User: The target is the cyanophage baseplate Pam3 plug gp18 domain-containing protein: MNVFKIPLANRAQTFPIVLSNVEYRFRIVWRDPQGWVLDILDSLNNPILCGMPLIPGVNLLRQFDYLGIGGGLVVLTDGAALIYPTYDGLGKESLMYYVTE

The starting design is an 80-residue minibinder: DIEDKIEDVIEKLIALFEESEDGTVFHETILPKSKLSPSEVIKKIASLIKKRIKGAVNIAVAAGEEDEDTYKYSIFFKVN

Predicted complex (target, then binder):
Amino acid sequence: MNVFKIPLANRAQTFPIVLSNVEYRFRIVWRDPQGWVLDILDSLNNPILCGMPLIPGVNLLRQFDYLGIGGGLVVLTDGAALIYPTYDGLGKESLMYYVTE
Amino acid sequence: DIEDKIEDVIEKLIALFEESEDGTVFHETILPKSKLSPSEVIKKIASLIKKRIKGAVNIAVAAGEEDEDTYKYSIFFKVN
């Protein structure tokens, strides 16, 4: 099992990322009352999978293997699966990981 | 220039791979903002890993702002 820590800031952000040789854009925005929400876009900003709340402890991509992203996305707060990210805690207490086999 | 700095990063990644016990490499580096966009930089890094480090798989590269003048790049790959 391989774990890549995705660098996040505690603000609305869009950044490029290569995962398993494919370039994506991750857009992360705080949306009341859901909290932090992830959109995955292609390199041309076309939506691939949008509206994913950062639910801790689950693979956010579990039902989406057909998209070919090649791994899972897991969020943990202080290494635990029970605490949702706070606004200010993203990138600090709350970290996102790309997990591959 | 940014191209020279990218080459220095690749040389560092090769050294880290050669020192690794299981062929897994993780590295973070800070590079100045340049005429190359962060998207162009991450694509170039990923491409050079694929070309220069035989057997590299699971290549992941992300860019984030570090401060006004720099971006932070996080780099991962494994060699089987």

How does it sit on the target?

Model: The binder's second strand pairs with a target strand, making backbone hydrogen bonds from Ile59, Val61 and Ala63 to the target's Pro16, Val18, Ser20 and Asn21. Side chains from the binder's sheet gather around target Phe4, while its second helix meets target Pro16 through Val18 and Glu23. All structures and outcomes here are computed, with no experiment behind them. Each change is made on the best design so far, called the reference.

User: Does changing binder Ala60 to Leu improve binding?

Model: No, predicted binding is far worse. Ala60, on the second strand, rests against target Phe4 and Leu19. With leucine the binder cannot be placed reliably, which suggests too little room for a larger side chain.

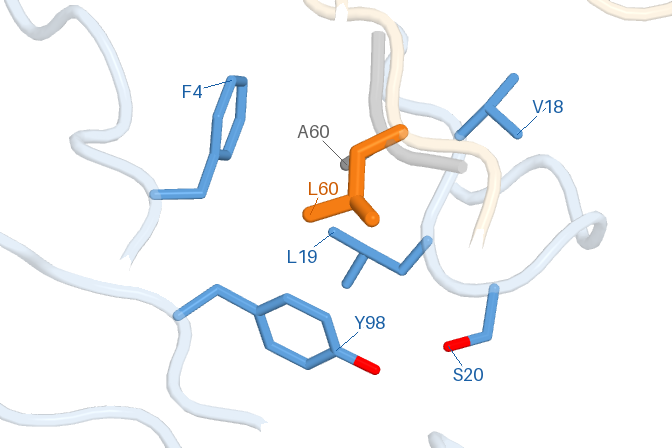
Ala60 to Leu, with the old side chain gray, the new one orange, and target Phe4, Leu19 and Tyr98 blue. The close-ups each come from a single predicted structure, whose polar contacts are dashed; only those that persist from model to model count as bonds in the text.

User: Does Val61 to Ile make the binder stick better?

Model: No, modelled binding stays roughly where it was, so valine stays. Either residue bonds to target Val18 through the backbone, which an extra methyl group need not disturb.

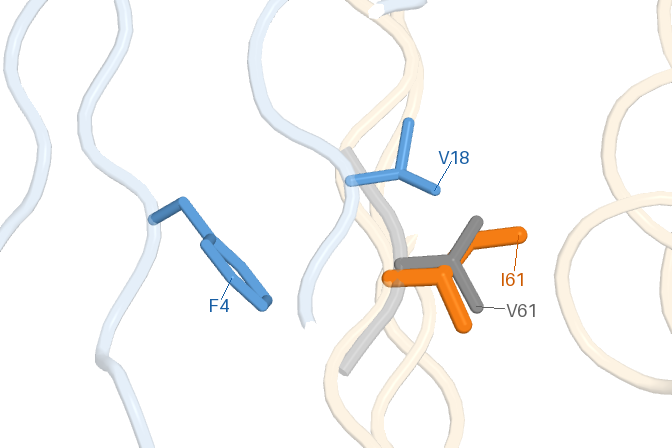
Val61 to Ile beside target Phe4 and Val18.

User: Does Glu28 to Gln weaken binding?

Model: Yes, it is predicted to. Glu28, on the first strand, only grazes target Lys5, yet glutamine leaves the binding mode uncertain. Losing a negative charge near that lysine may matter, though so faint a contact explains little.

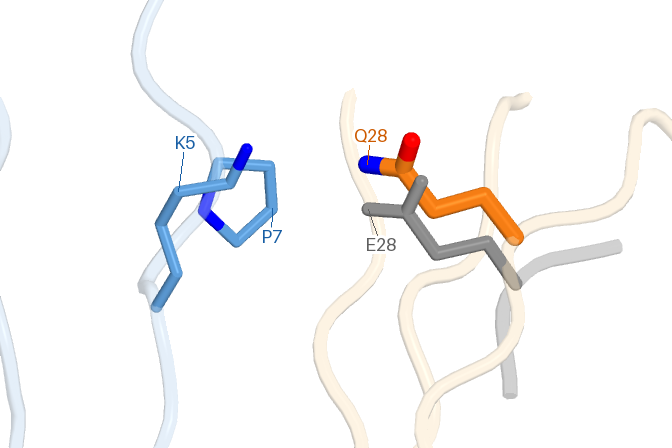
Glu28 to Gln beside target Lys5 and Pro7.

User: Does Ala62 to Leu improve binding?

Model: No, computed binding is far worse. This second-strand methyl group nestles among target Phe4, Pro7 and Ile17. Leucine gives no dependable complex, probably because it overfills that space.

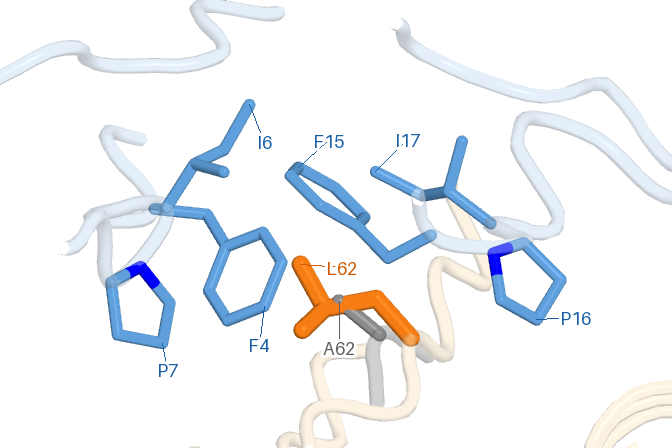
Ala62 to Leu with target Phe4, Pro7 and Ile17.

User: Does Ser74 to Val give a better hold?

Model: No, the predicted hold is much weaker. Ser74, on the third strand, lies against target Phe4 and Pro7. Valine might seem suited to those nonpolar rings, but no convincing arrangement emerges, so its bulk is the likely problem.

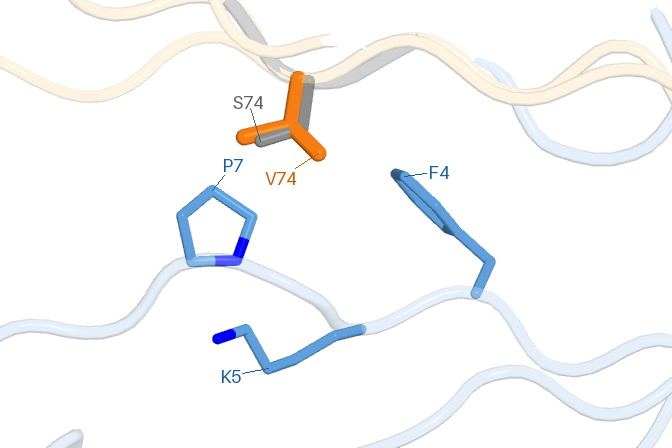
Ser74 to Val with target Phe4, Lys5 and Pro7.

User: Does Glu65 to Asp weaken binding?

Model: No, predicted binding looks unaffected. On the second strand, glutamate hardly reaches target Arg11, whereas aspartate forms a salt bridge with it. Lost packing against target Leu19 and Asn21 may offset that, and the change is not kept.

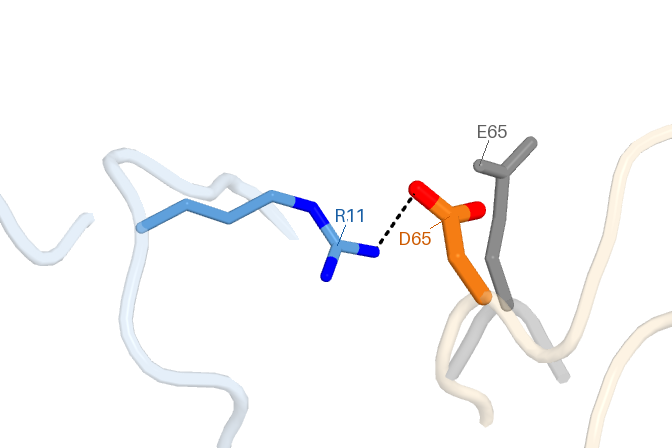
Glu65 to Asp beside target Arg11.

User: Does Ser74 to Tyr improve binding?

Model: No, binding is expected to be far worse. Serine fits against target Phe4 and Pro7, but tyrosine leaves the binder without a reliable placement. As with valine, crowding is plausible.

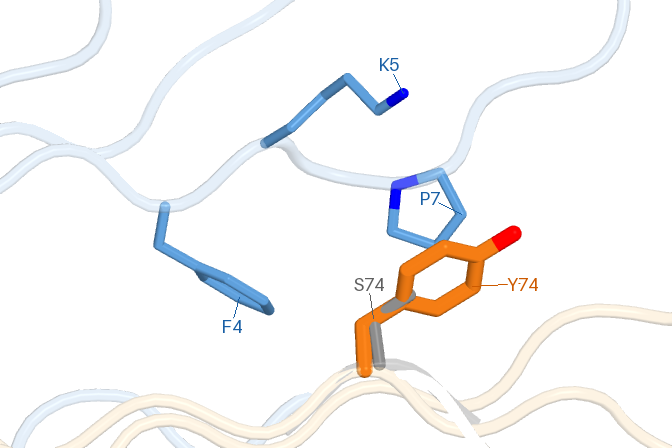
Ser74 to Tyr with target Phe4, Lys5 and Pro7.

User: Does Ser39 to Lys make it stick better?

Model: No, modelled binding is far worse, with no trustworthy complex. Ser39, on the second helix, touches target Pro16 and hydrogen-bonds to target Glu23. Lysine complements that glutamate in charge but may be too long for the spot.

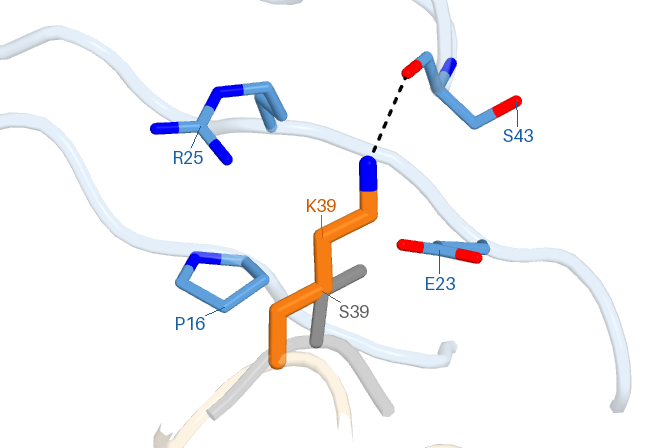
Ser39 to Lys with target Pro16, Glu23 and Arg25.

User: Does Asn58 to Leu weaken binding?

Model: No, it strengthens predicted binding, and this design becomes the reference. On the second strand, asparagine brushes target Asn2, Ser20 and Thr100, while leucine brushes target Val18, Ser20 and Asn21. Target Asn21 gains a hydrogen bond from binder Lys50 but loses its backbone bond to binder Ile59, and some helix packing goes. These contacts do not clearly explain the gain.

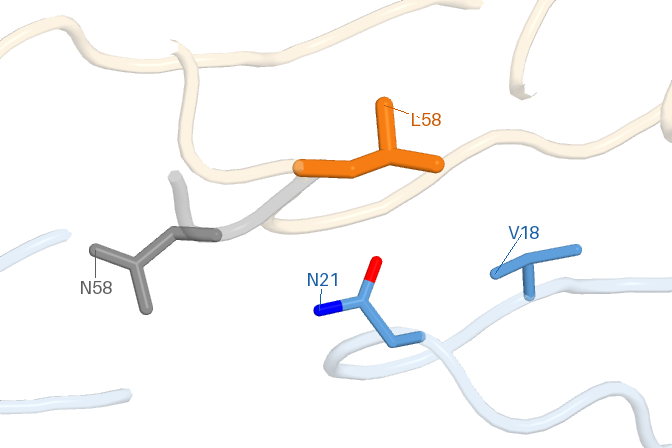
Asn58 to Leu near target Val18 and Asn21, with the old binder laid onto the new pose.

User: Does Leu58 to Glu improve binding?

Model: No, computed binding is worse, so leucine stays. Glutamate adds a hydrogen bond to target Thr100, but binder Ala63 loses its backbone bond and packing with target Pro16, and the Lys50 bond disappears. The new contact may come at the expense of strand pairing.

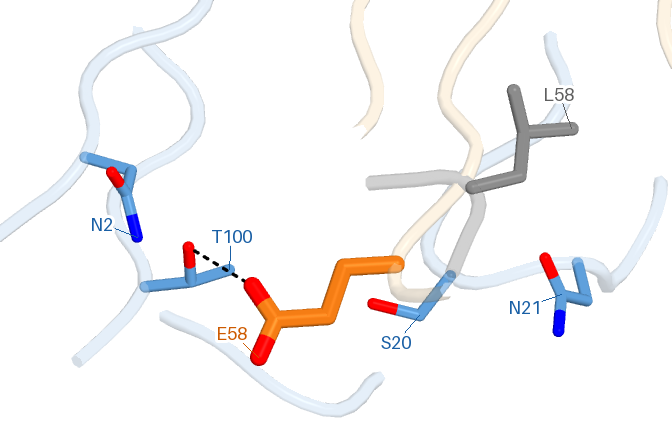
Leu58 to Glu near target Ser20, Asn21 and Thr100, with the old binder laid onto the new pose.

User: Does Ala60 to Glu give a better hold?

Model: No, the predicted hold is weaker. Alanine touches just target Phe4 in this reference, while glutamate also reaches target Leu19 and Tyr98 and hydrogen-bonds to target Ser20. Those contacts probably cannot repay the cost of fitting a larger, charged group among nonpolar neighbours.

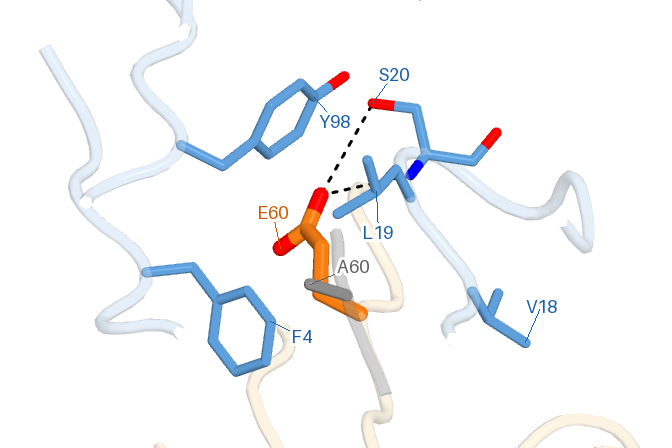
Ala60 to Glu with target Phe4, Leu19, Ser20 and Tyr98.

User: Does Phe76 to Trp weaken binding?

Model: Yes, in the prediction it does. On the third strand, phenylalanine covers target Asn2 and Phe4, whereas tryptophan covers Phe4 and Lys5. Binder Phe26, Pro38 and Lys50 lose contacts with target Phe4, Pro16 and Asn21 respectively, suggesting that the bigger ring shifts the interface.

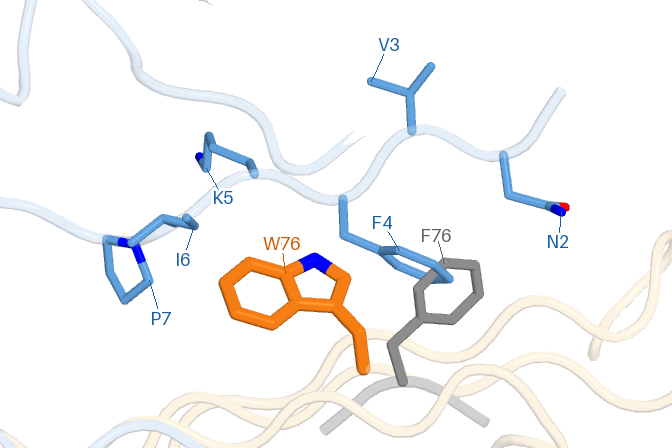
Phe76 to Trp with target Asn2, Phe4 and Lys5.

User: Does Gly64 to Asn improve binding?

Model: Yes, predicted binding improves greatly, and Asn64 joins Leu58 in the reference. Glycine makes no lasting contact from this second-strand position. Asparagine lies against target Pro7 and Phe15 and hydrogen-bonds to target Gln13 and the Pro7 backbone, so its short amide seems well matched to this partly polar patch. Binder Glu28 also gains a salt bridge with target Lys5.

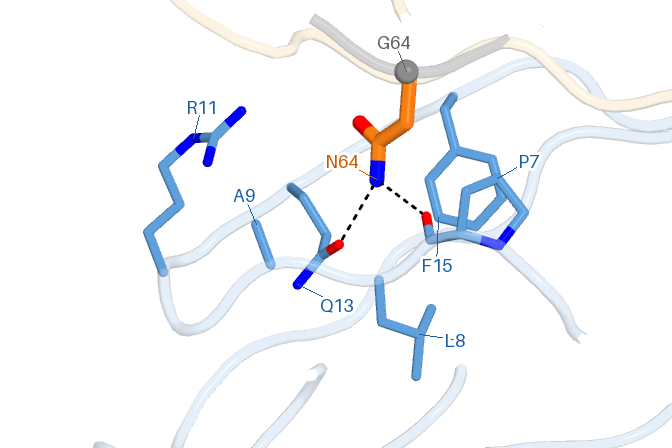
Gly64 to Asn with target Pro7, Gln13 and Phe15.

User: Does Val61 to Ile make this reference stick better?

Model: No, modelled binding is again about the same, and valine stays. The backbone bond to target Val18 persists, and a new hydrogen bond from binder Ser39 to target Arg25 brings no evident benefit.

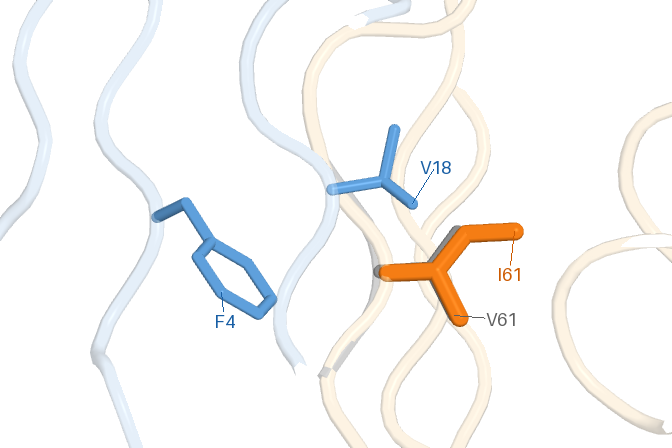
Val61 to Ile beside target Phe4 and Val18.

User: Does Ala62 to Leu weaken binding with Asn64 present?

Model: Yes, predicted binding falls sharply. Leucine touches the same target residues as alanine, Phe4, Pro7 and Ile17, but Asn64 loses its grip on target Pro7 and the Glu28 salt bridge breaks. The extra bulk may wedge the surfaces apart.

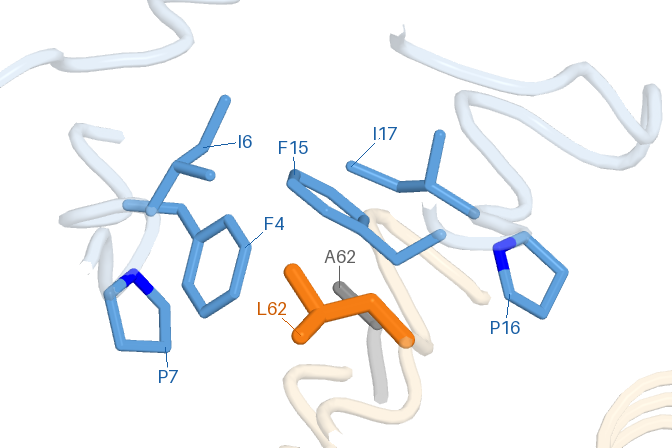
Ala62 to Leu with target Phe4, Pro7 and Ile17.

User: Does Ser74 to Tyr improve binding in this reference?

Model: No, computed binding is far worse here too. Tyrosine still meets target Phe4 and Pro7, but binder Glu28, Glu65 and Phe76 lose contacts with target Lys5, Arg11 and Val3 respectively. That again points to crowding.

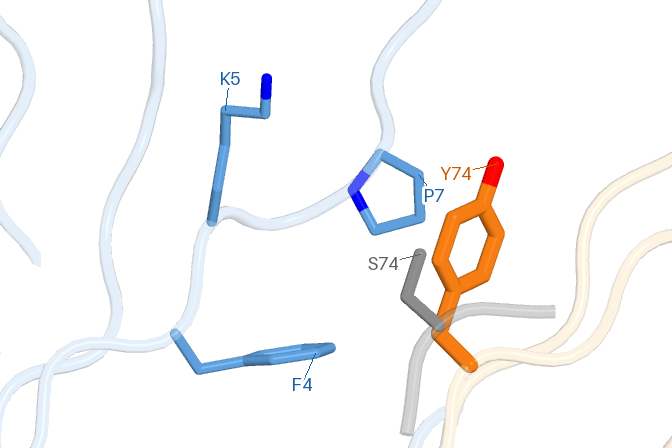
Ser74 to Tyr with target Phe4, Lys5 and Pro7.

User: Does Phe26 to Ile give a better hold?

Model: No, predicted binding stays about level, so phenylalanine remains. Its ring reaches from the first strand to target Phe4 and Lys5, while isoleucine makes no consistent contact. Asn64 also loses its bond to target Gln13, but added packing by binder Ile42 and Ile59 may compensate.

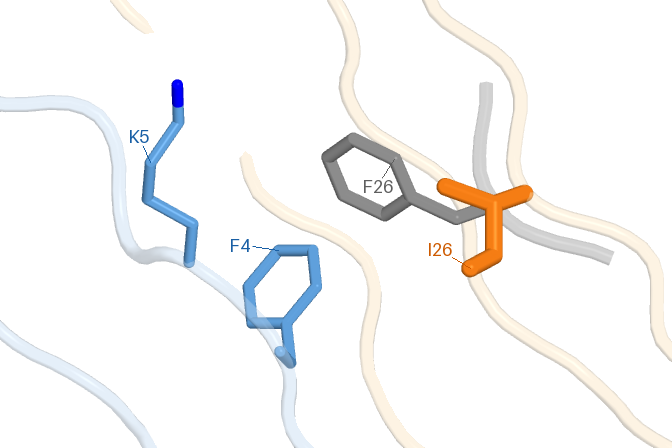
Phe26 to Ile beside target Phe4 and Lys5.

User: Does Phe76 to Met weaken binding?

Model: No, it strengthens modelled binding and is kept. Methionine covers target Asn2, Val3 and Phe4, just as phenylalanine does. Binder Ser39 gains packing against target Pro16, and binder Ile42 against target Ile17 and Val18. A slimmer, flexible side chain may let the binder settle better, consistent with tryptophan's setback.

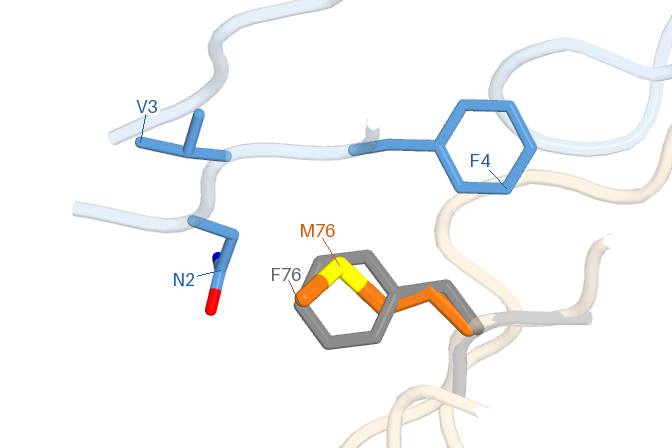
Phe76 to Met with target Asn2, Val3 and Phe4.

User: Which design comes out best?

Model: The one combining Asn58 to Leu, Gly64 to Asn and Phe76 to Met. Its interface is confidently modelled, and its predicted binding is far better than the starting design's.

Its sequence is: DIEDKIEDVIEKLIALFEESEDGTVFHETILPKSKLSPSEVIKKIASLIKKRIKGAVLIAVAANEEDEDTYKYSIMFKVN

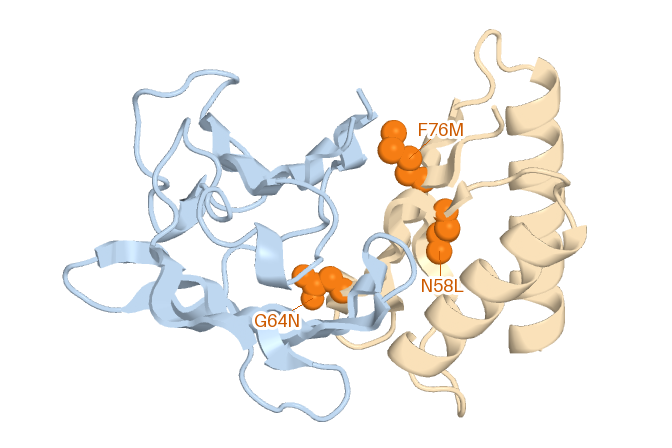
The whole final complex, with the target pale blue, the binder pale orange and the side chains that differ from the start as orange spheres.

User: What does this target want from a binder?

Model: The predictions favor a strand paired through binder positions 59, 61 and 63 with target Ser20, Val18 and Pro16. Around target Phe4 they favor small side chains on the binder, namely Ala60, Ala62 and Ser74, with a flexible, nonpolar methionine at 76. The largest gain comes from asparagine at 64, engaging target Pro7, Gln13 and Phe15. Leucine is preferred at 58, for unclear reasons.

On the flanks, they favor keeping binder Glu28 near target Lys5, and the helix with Ser39 and Lys43 at target Glu23 and Ile42 against the target strand. Isoleucine at 26 or 61 and aspartate at 65 are tolerated without predicted gain. The changes to avoid are glutamine at 28, lysine at 39, glutamate at 58, tryptophan at 76 and, most consistently, added bulk at 60, 62 or 74.